Antibody Fv variants against a bacterial DUF4160 domain-containing protein

The starting design is an antibody Fv modelled across several strands and adjoining loops of its target, a bacterial DUF4160 domain-containing protein. All structures and outcomes here come from computation, not measurement.

Target sequence: MPVLARFYGMVVKMYLQGKEHGMAHIHVIYGECAGVIDVKTGQMLEGDLPAKALTMVREWTAANRDALLEMWETQSFRQLLPLE

Starting design: VH: QITLKESGPTLVKPTQTLTLTCTVSGFSLTKYDVHWIRQPPGKALEWLGVIKRNGDTNYNAAFMSRLTITKDNSKNQVVLTMNNMDPVDTATYYCARSLRFTQILIYWGQGTLVTVSS VL: DIQMTQSPSSLSASVGDRVTITCKASQDIYADLAWYQQKPGKAPKLLIYDAGSRFTGVPDRFSGSGYGTDFTFTISSLQPEDIATYFCQQYESSALTFGQGTKLEIK

Computed backbone of the complex, before any changes:
């Protein structure tokens, strides 16, 4: 699973597309917590990320939405800048 | 507090079936995967298999013919059954919980040594 | 299965030394690599996940790096309590595999 960014104790990863369909999503690991985030909406589809982490992830996702959608569609991955 | 604890026999004779129980506390088996790993004395860790939160299993191909992992979500128990034990199966057996949605093993039981000998 | 080759097999160092251990995967595992510490008679303890992230409560002297097939684990300043065996583990494939371990001793 490619790593796209690391910031504030979080690791952001994207699945290789091939079995999961539907929406573009990212995986976020934060300490003992994890979440699956919808790229288009920034909403947590499933997980237990704490509210502060989820706020930062939504901000980062919004700032990088076009790049994330491009990487999801092309399956050609690169690292992105961390959240300020 | 998250804990896992292995229990079962410490001595098994060749050809017998081993049954080990992992009793978990502090988390739900409906939300987390639980793995079984073993370590022969002085040797590397060997992954045996996983029972996933949805009940699906995946086994190491080397053991899948004689290995079964089951669980009872309401009893907080995961059970390893391994048929036709041999002296080479002597090892410390661990259960471990992964981080959610991953195969990163973050909580381990203390382990139980199982000796297989006549 | 993905084979994990760890180097060295054993290592002797002094308190305060920088210690480096490597793992090589037989195929691309991206960053799906963890490092564990195991003290005699104890279960493994997670130190590093996703190649470079410290798990909760792990001291700053422990670090990891790498991507793809070549990974490095570093103790920046060895402490007496760091005597242990260290393992890498890949979780890119559905069949988890471990390195053979590196036994670390203090001179």
């Amino acid at each position: 699973m490619p790593v796209l960014a690391r910031f504030y104790g979080m690791v952001v990863k994207m699945y290789l597309q091939g079995k999961e369909h539907g929406m573009a999503h990212i995986h976020v690991i934060y300490g003992e917590c994890a979440g699956v985030i919808d790229v288009k909406t920034g909403q947590m589809l499933e997980g237990d990320l704490p509210a502060k982490a989820l706020t930062m992830v939504r901000e980062w996702t919004a700032a990088n939405r076009d790049a994330l959608l491009e990487m999801w569609e092309t399956q050609s991955f690169r690292q992105l800048l961390p959240l300020e | 507090q998250i804990t896992l604890k292995e229990s079962g026999p410490t001595l098994v004779k060749p050809t017998q079936t081993l049954t080990l129980t992992c009793t978990v506390s502090g988390f739900s088996l409906t939300k987390y995967d639980v793995h079984w790993i073993r370590q022969p004395p002085g040797k590397a860790l060997e992954w045996l298999g996983v029972i996933k939160r949805n009940g699906d299993t995946n086994y190491n191909a080397a053991f899948m013919s004689r290995l079964t992992i089951t669980k009872d979500n309401s009893k907080n128990q995961v059970v390893l059954t391994m048929n036709n034990m041999d002296p080479v199966d002597t090892a410390t057996y661990y259960c471990a919980r992964s981080l959610r949605f991953t195969q990163i093993l973050i909580y381990w039981g203390q382990g139980t040594l199982v000796t297989v000998s006549s | 299965d993905i084979q994990m080759t760890q180097s060295p097999s054993s290592l002797s160092a002094s308190v305060g030394d920088r210690v480096t251990i490597t793992c090589k995967a037989s195929q691309d595992i991206y960053a799906d690599l963890a490092w564990y510490q195991q003290k005699p008679g104890k279960a493994p303890k997670l130190l590093i996940y996703d190649a470079g992230s410290r798990f909760t409560g792990v001291p700053d002297r422990f670090s990891g790096s790498g991507y793809g097939t070549d990974f490095t684990f570093t103790i920046s300043s060895l402490q007496p309590e760091d005597i242990a065996t260290y393992f890498c583990q890949q979780y890119e494939s559905s069949a988890l595999t471990f390195g053979q371990g590196t036994k670390l001793e203090i001179k």

H: and L: mark the binder's heavy and light chains, and unprefixed residues belong to the target. Numbering runs sequentially along each chain.

In the heavy chain, H:Arg53 and H:Arg100 form salt bridges with Glu46, while H:Phe101 lies against Ala34, Val36, Glu46 and Gly47. H:Leu99 contacts Ile29 and Glu32, and H:Tyr107 hydrogen-bonds to Glu32. In the light chain, L:Tyr30 covers Met1, Pro2 and Leu16, L:Asp32 and L:Asp50 pair with Lys13, and L:Tyr49 rests on Ile29. Each variant is built on and compared with the template, the best design so far.

1. Where H:Arg53Lys/H:Phe101Ile/L:Thr56Trp is made, predicted affinity slips. H:Lys53 keeps the Glu46 salt bridge, and L:Trp56 spreads over Tyr30, Gly31 and Glu32. H:Ile101 gains His27 and Gly35 but leaves Gly47, and H:Arg100 loses its salt bridge. Removing the aromatic ring at H:101 may be costly, but no mutation is isolated. The template is unchanged.

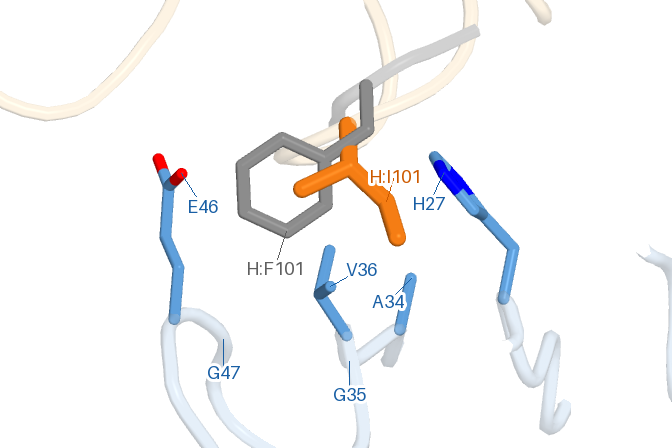
H:Phe101Ile, with the old side chain in gray, the new in orange, and target residues including Ala34, Val36 and Glu46 in blue. In every panel, a dashed line is a polar contact in that particular model; only those that persist from model to model count as bonds in the text.

2. With H:Thr102Asn/L:Tyr49Val/L:Glu92Phe, modelled affinity is diminished versus the template. The short L:Val49 no longer reaches Ile29, and H:Leu99 also leaves it. L:Phe92 gives up a hydrogen bond to the Met1 backbone, H:Asn102 only grazes the target, and H:Arg100 parts from Glu46. Uncovering the hydrophobic Ile29 plausibly contributes.

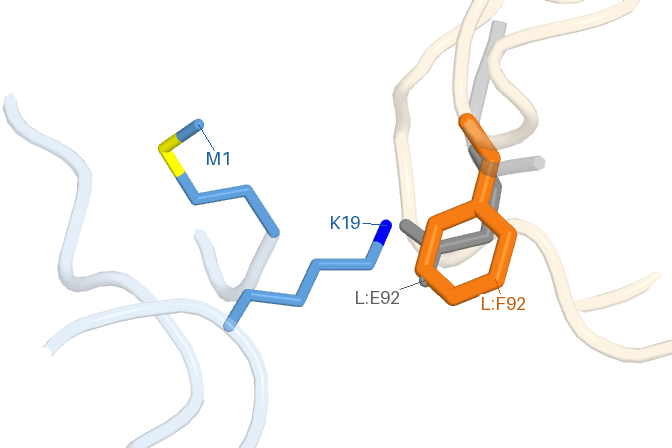
L:Glu92Phe with target Met1 and Lys19.

3. L:Asp50Gln is predicted to be affinity-enhancing. This CDR-L2 residue trades its Lys13 salt bridge for a hydrogen bond, keeps its contacts with Arg6 and Val11, and now reaches Ile29. Framework L:Tyr67 engages Val3, though L:Glu92 loses its bond to Met1. With L:Asp32 already balancing Lys13, a longer neutral side chain may be more useful than a second charge. This variant becomes the template.

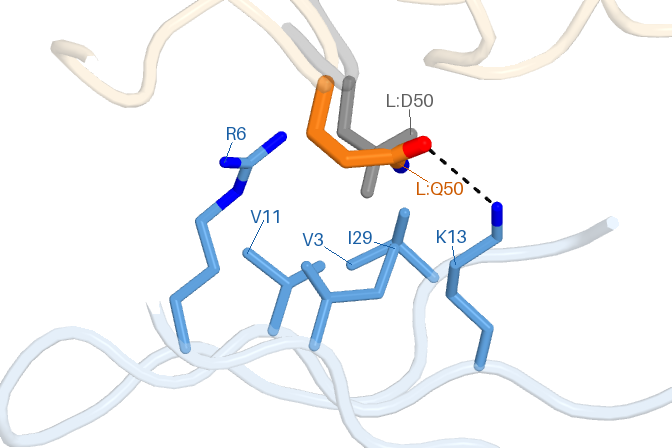
L:Asp50Gln with target Val3, Arg6, Val11, Lys13 and Ile29.

4. For H:Arg100Tyr/H:Phe101Ile/L:Glu92Leu, the computed change in binding is a large decrease. In the template, H:Arg100 pairs with Glu46, H:Phe101 spans two strands, and L:Glu92 only brushes Met1. The variant cannot be placed reliably on the target. Disruption of the two adjacent CDR-H3 residues is a likely cause, though unproven.

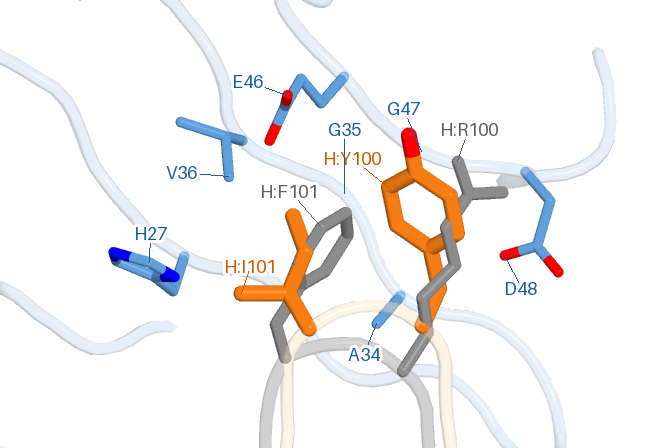
H:Arg100Tyr/H:Phe101Ile with target residues including Ala34, Val36, Glu46 and Asp48.

5. In the presence of L:Ala95Pro, predicted binding appears essentially unaffected. Neither side chain makes lasting target contact from this CDR-L3 position. L:Glu92 regains its bond to Met1 without evident benefit, and the template stays.

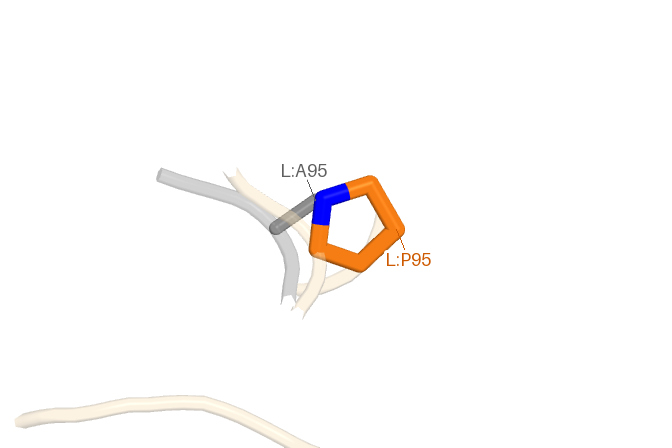
L:Ala95Pro, with no target residue close enough to draw.

6. Where L:Asp32Leu is made, expected affinity falls sharply. The CDR-L1 aspartate holds both the Lys13 charge and the Met1 backbone, and the variant has no dependable binding position. Leucine is similar in size but its side chain can make neither interaction, which suggests that these polar contacts anchor the light chain.

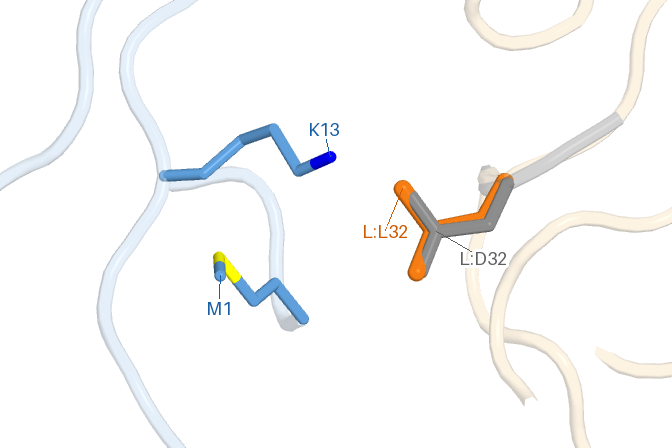
L:Asp32Leu laid onto the template's pose, with target Met1 and Lys13.

7. With H:Ile104Thr/H:Tyr107Asp/L:Thr56Leu, modelled affinity is greatly diminished. H:Asp107 loses the tyrosine's hydrogen bond to Glu32, while H:Thr104 and L:Leu56 make little or no contact. H:Leu99 and L:Gln50 both leave Ile29, and a new salt bridge from H:Arg97 to Glu32 does not compensate. An acid probably suits the Glu32 region poorly, although the three mutations cannot be separated.

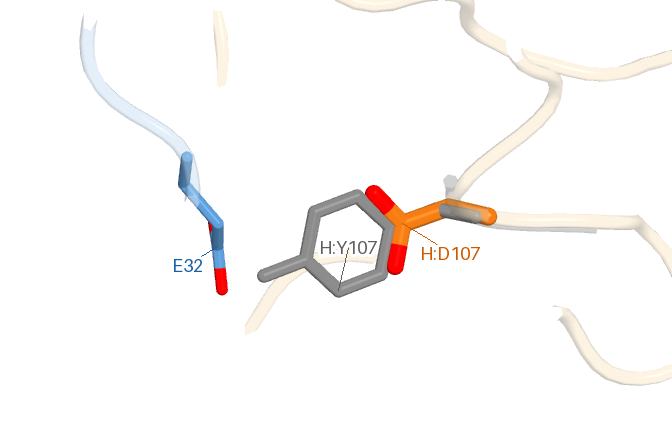
H:Tyr107Asp with target Glu32.

8. L:Ala51Gln is predicted to be affinity-reducing. Glutamine adds a hydrogen bond to Arg6 where alanine has no stable contact, and L:Glu92 bonds to Met1 again, while H:Leu99 leaves Ile29. These contacts do not clearly explain the decline.

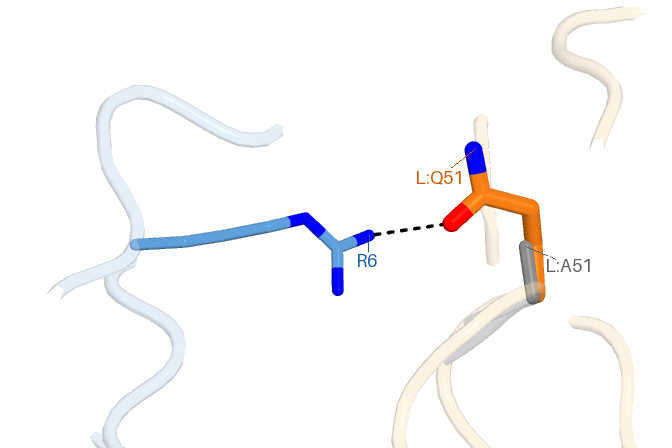
L:Ala51Gln with target Arg6.

9. For H:Leu99Val/H:Arg100Leu/L:Ala95Pro, the computed change in binding is an increase. H:Val99 keeps Glu32 but releases Ile29. H:Leu100 gives up the Glu46 salt bridge and settles against Gly47 and Asp48. L:Tyr49 gains packing against Gly31, and L:Glu92 recovers its Met1 bond. Since the proline alone is neutral in variant 5, the CDR-H3 pair probably supplies the gain, perhaps because H:Arg53 already serves Glu46. All three mutations enter the template.

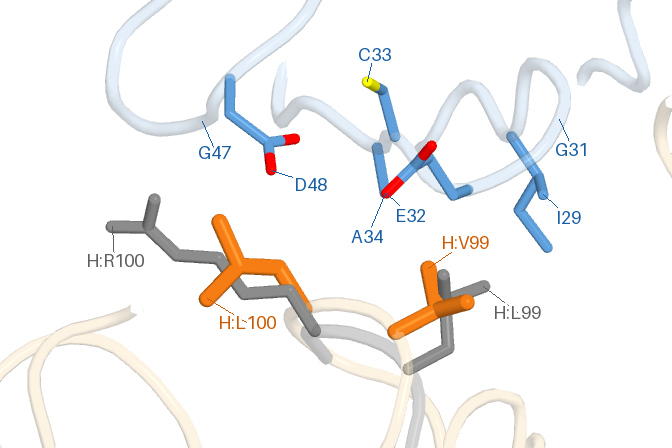
H:Leu99Val/H:Arg100Leu with target residues including Ile29, Glu32, Gly47 and Asp48.

10. In the presence of H:Arg53Lys, predicted binding appears about the same. Lysine preserves the salt bridge from CDR-H2 to Glu46, so either positive side chain seems adequate. The template keeps arginine.

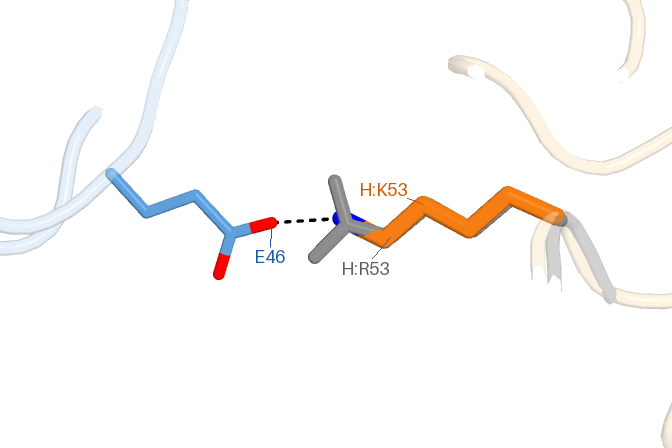
H:Arg53Lys with target Glu46.

11. Where L:Leu96Val is made, expected affinity climbs. Neither residue at this CDR-L3 position touches the target consistently, so the contacts offer no explanation. The smaller side chain might alter packing within the antibody. This variant becomes the template.

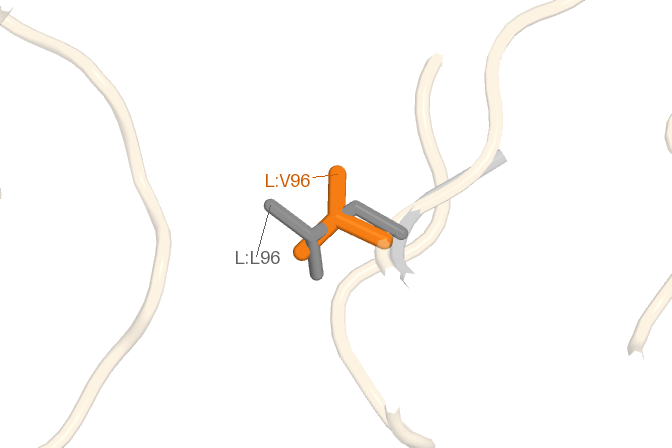
L:Leu96Val, with no target residue close enough to draw.

12. With H:Leu100Glu/L:Tyr30Ile/L:Tyr49Gln, modelled affinity is greatly diminished, and no reliable complex emerges. The mutations remove one ring from Met1, Pro2 and Leu16 and another from Ile29 and Gly31. They also put an acid where leucine meets Asp48. Lost packing and charge repulsion may both contribute.

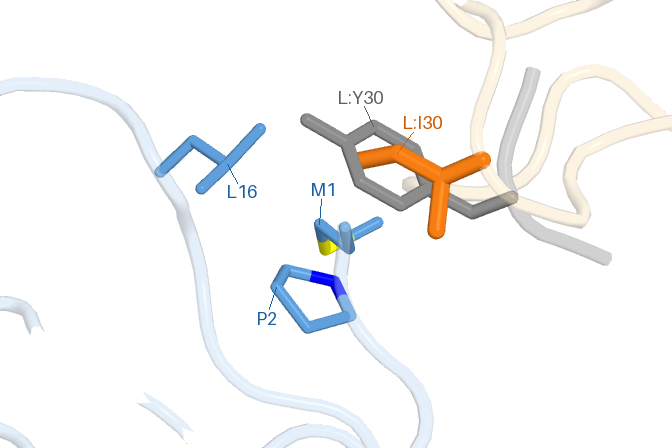
L:Tyr30Ile with target Met1, Pro2 and Leu16.

13. H:Val99Ile is predicted to be affinity-neutral. Both branched side chains lie against Glu32, and H:Arg53 adds packing against Glu46. The extra carbon seems tolerated without being useful, and the template keeps valine.

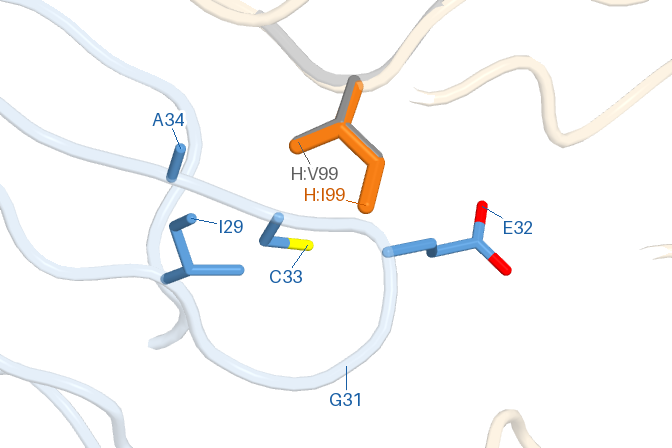
H:Val99Ile with target residues including Ile29, Glu32 and Ala34.

14. For H:Tyr107Asp/L:Asp32Gly/L:Gly52Gln, the computed change in binding is a large decrease. H:Asp107 replaces packing and a hydrogen bond with a negative charge close to Glu32. L:Gly32 loses both Met1 and Lys13, while L:Gln52 gains fuller contact with Arg6. The losses echo variants 6 and 7, and either could dominate.

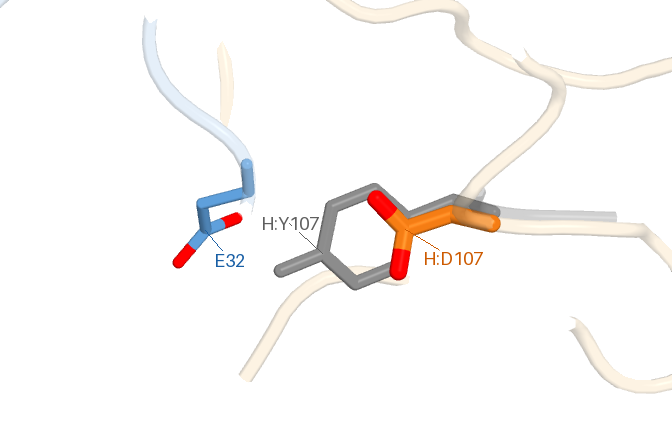
H:Tyr107Asp with target Glu32.

15. In the presence of H:Leu100Thr, predicted binding appears diminished. Threonine hydrogen-bonds to Asp48 but loses leucine's packing against Gly47 and Asp48. Nonpolar coverage seems worth more here than that bond, possibly because the acid is already well served by water.

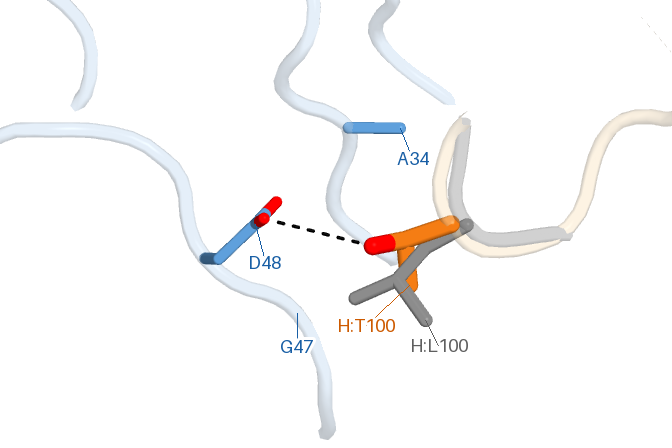
H:Leu100Thr with target Ala34, Gly47 and Asp48.

16. Where L:Tyr30Met is made, expected affinity slips. Methionine touches Met1, Pro2 and Leu16 just as tyrosine does, so the contacts alone do not account for it. A rigid, flat ring may cover this nonpolar patch better than a flexible chain.

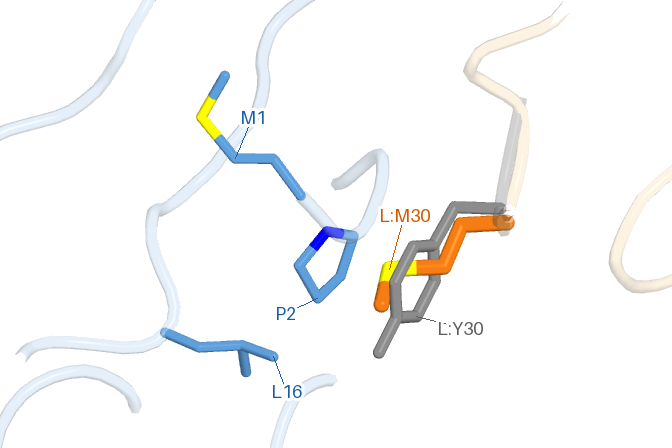
L:Tyr30Met with target Met1, Pro2 and Leu16.

The best design is variant 11, which carries H:Leu99Val/H:Arg100Leu/L:Asp50Gln/L:Ala95Pro/L:Leu96Val. It is predicted to bind far better than the starting design, and its interface is modelled with confidence.

Final design: VH: QITLKESGPTLVKPTQTLTLTCTVSGFSLTKYDVHWIRQPPGKALEWLGVIKRNGDTNYNAAFMSRLTITKDNSKNQVVLTMNNMDPVDTATYYCARSVLFTQILIYWGQGTLVTVSS VL: DIQMTQSPSSLSASVGDRVTITCKASQDIYADLAWYQQKPGKAPKLLIYQAGSRFTGVPDRFSGSGYGTDFTFTISSLQPEDIATYFCQQYESSPVTFGQGTKLEIK

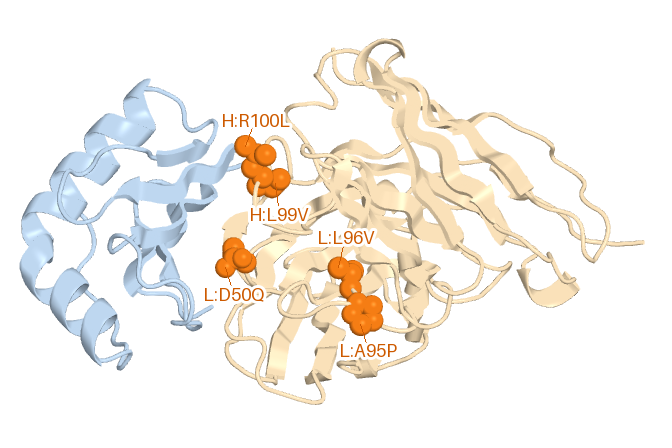
The final complex, with the target in pale blue, the binder in pale orange and side chains that differ from the start as orange spheres.

Against this target, the predictions favor a few well-placed charges surrounded by close packing. In the light chain, they favor aspartate at L:32 for Lys13 and the Met1 backbone, glutamine at L:50 between Lys13 and Ile29, and tyrosine at L:30 over the N-terminal patch. Valine at L:96 helps without steady target contact. In the heavy chain, they favor leucine at H:100 against Gly47 and Asp48, and they accept arginine or lysine at H:53 and valine or isoleucine at H:99. The rings of H:Phe101, H:Tyr107 and L:Tyr49 look worth keeping, although they are replaced only alongside other mutations.

The predictions argue against removing the L:32 acid, stripping aromatic contacts, or placing acids near Glu32 and, less certainly, Asp48. An added hydrogen bond does not by itself improve predicted binding, as L:Ala51Gln and H:Leu100Thr show.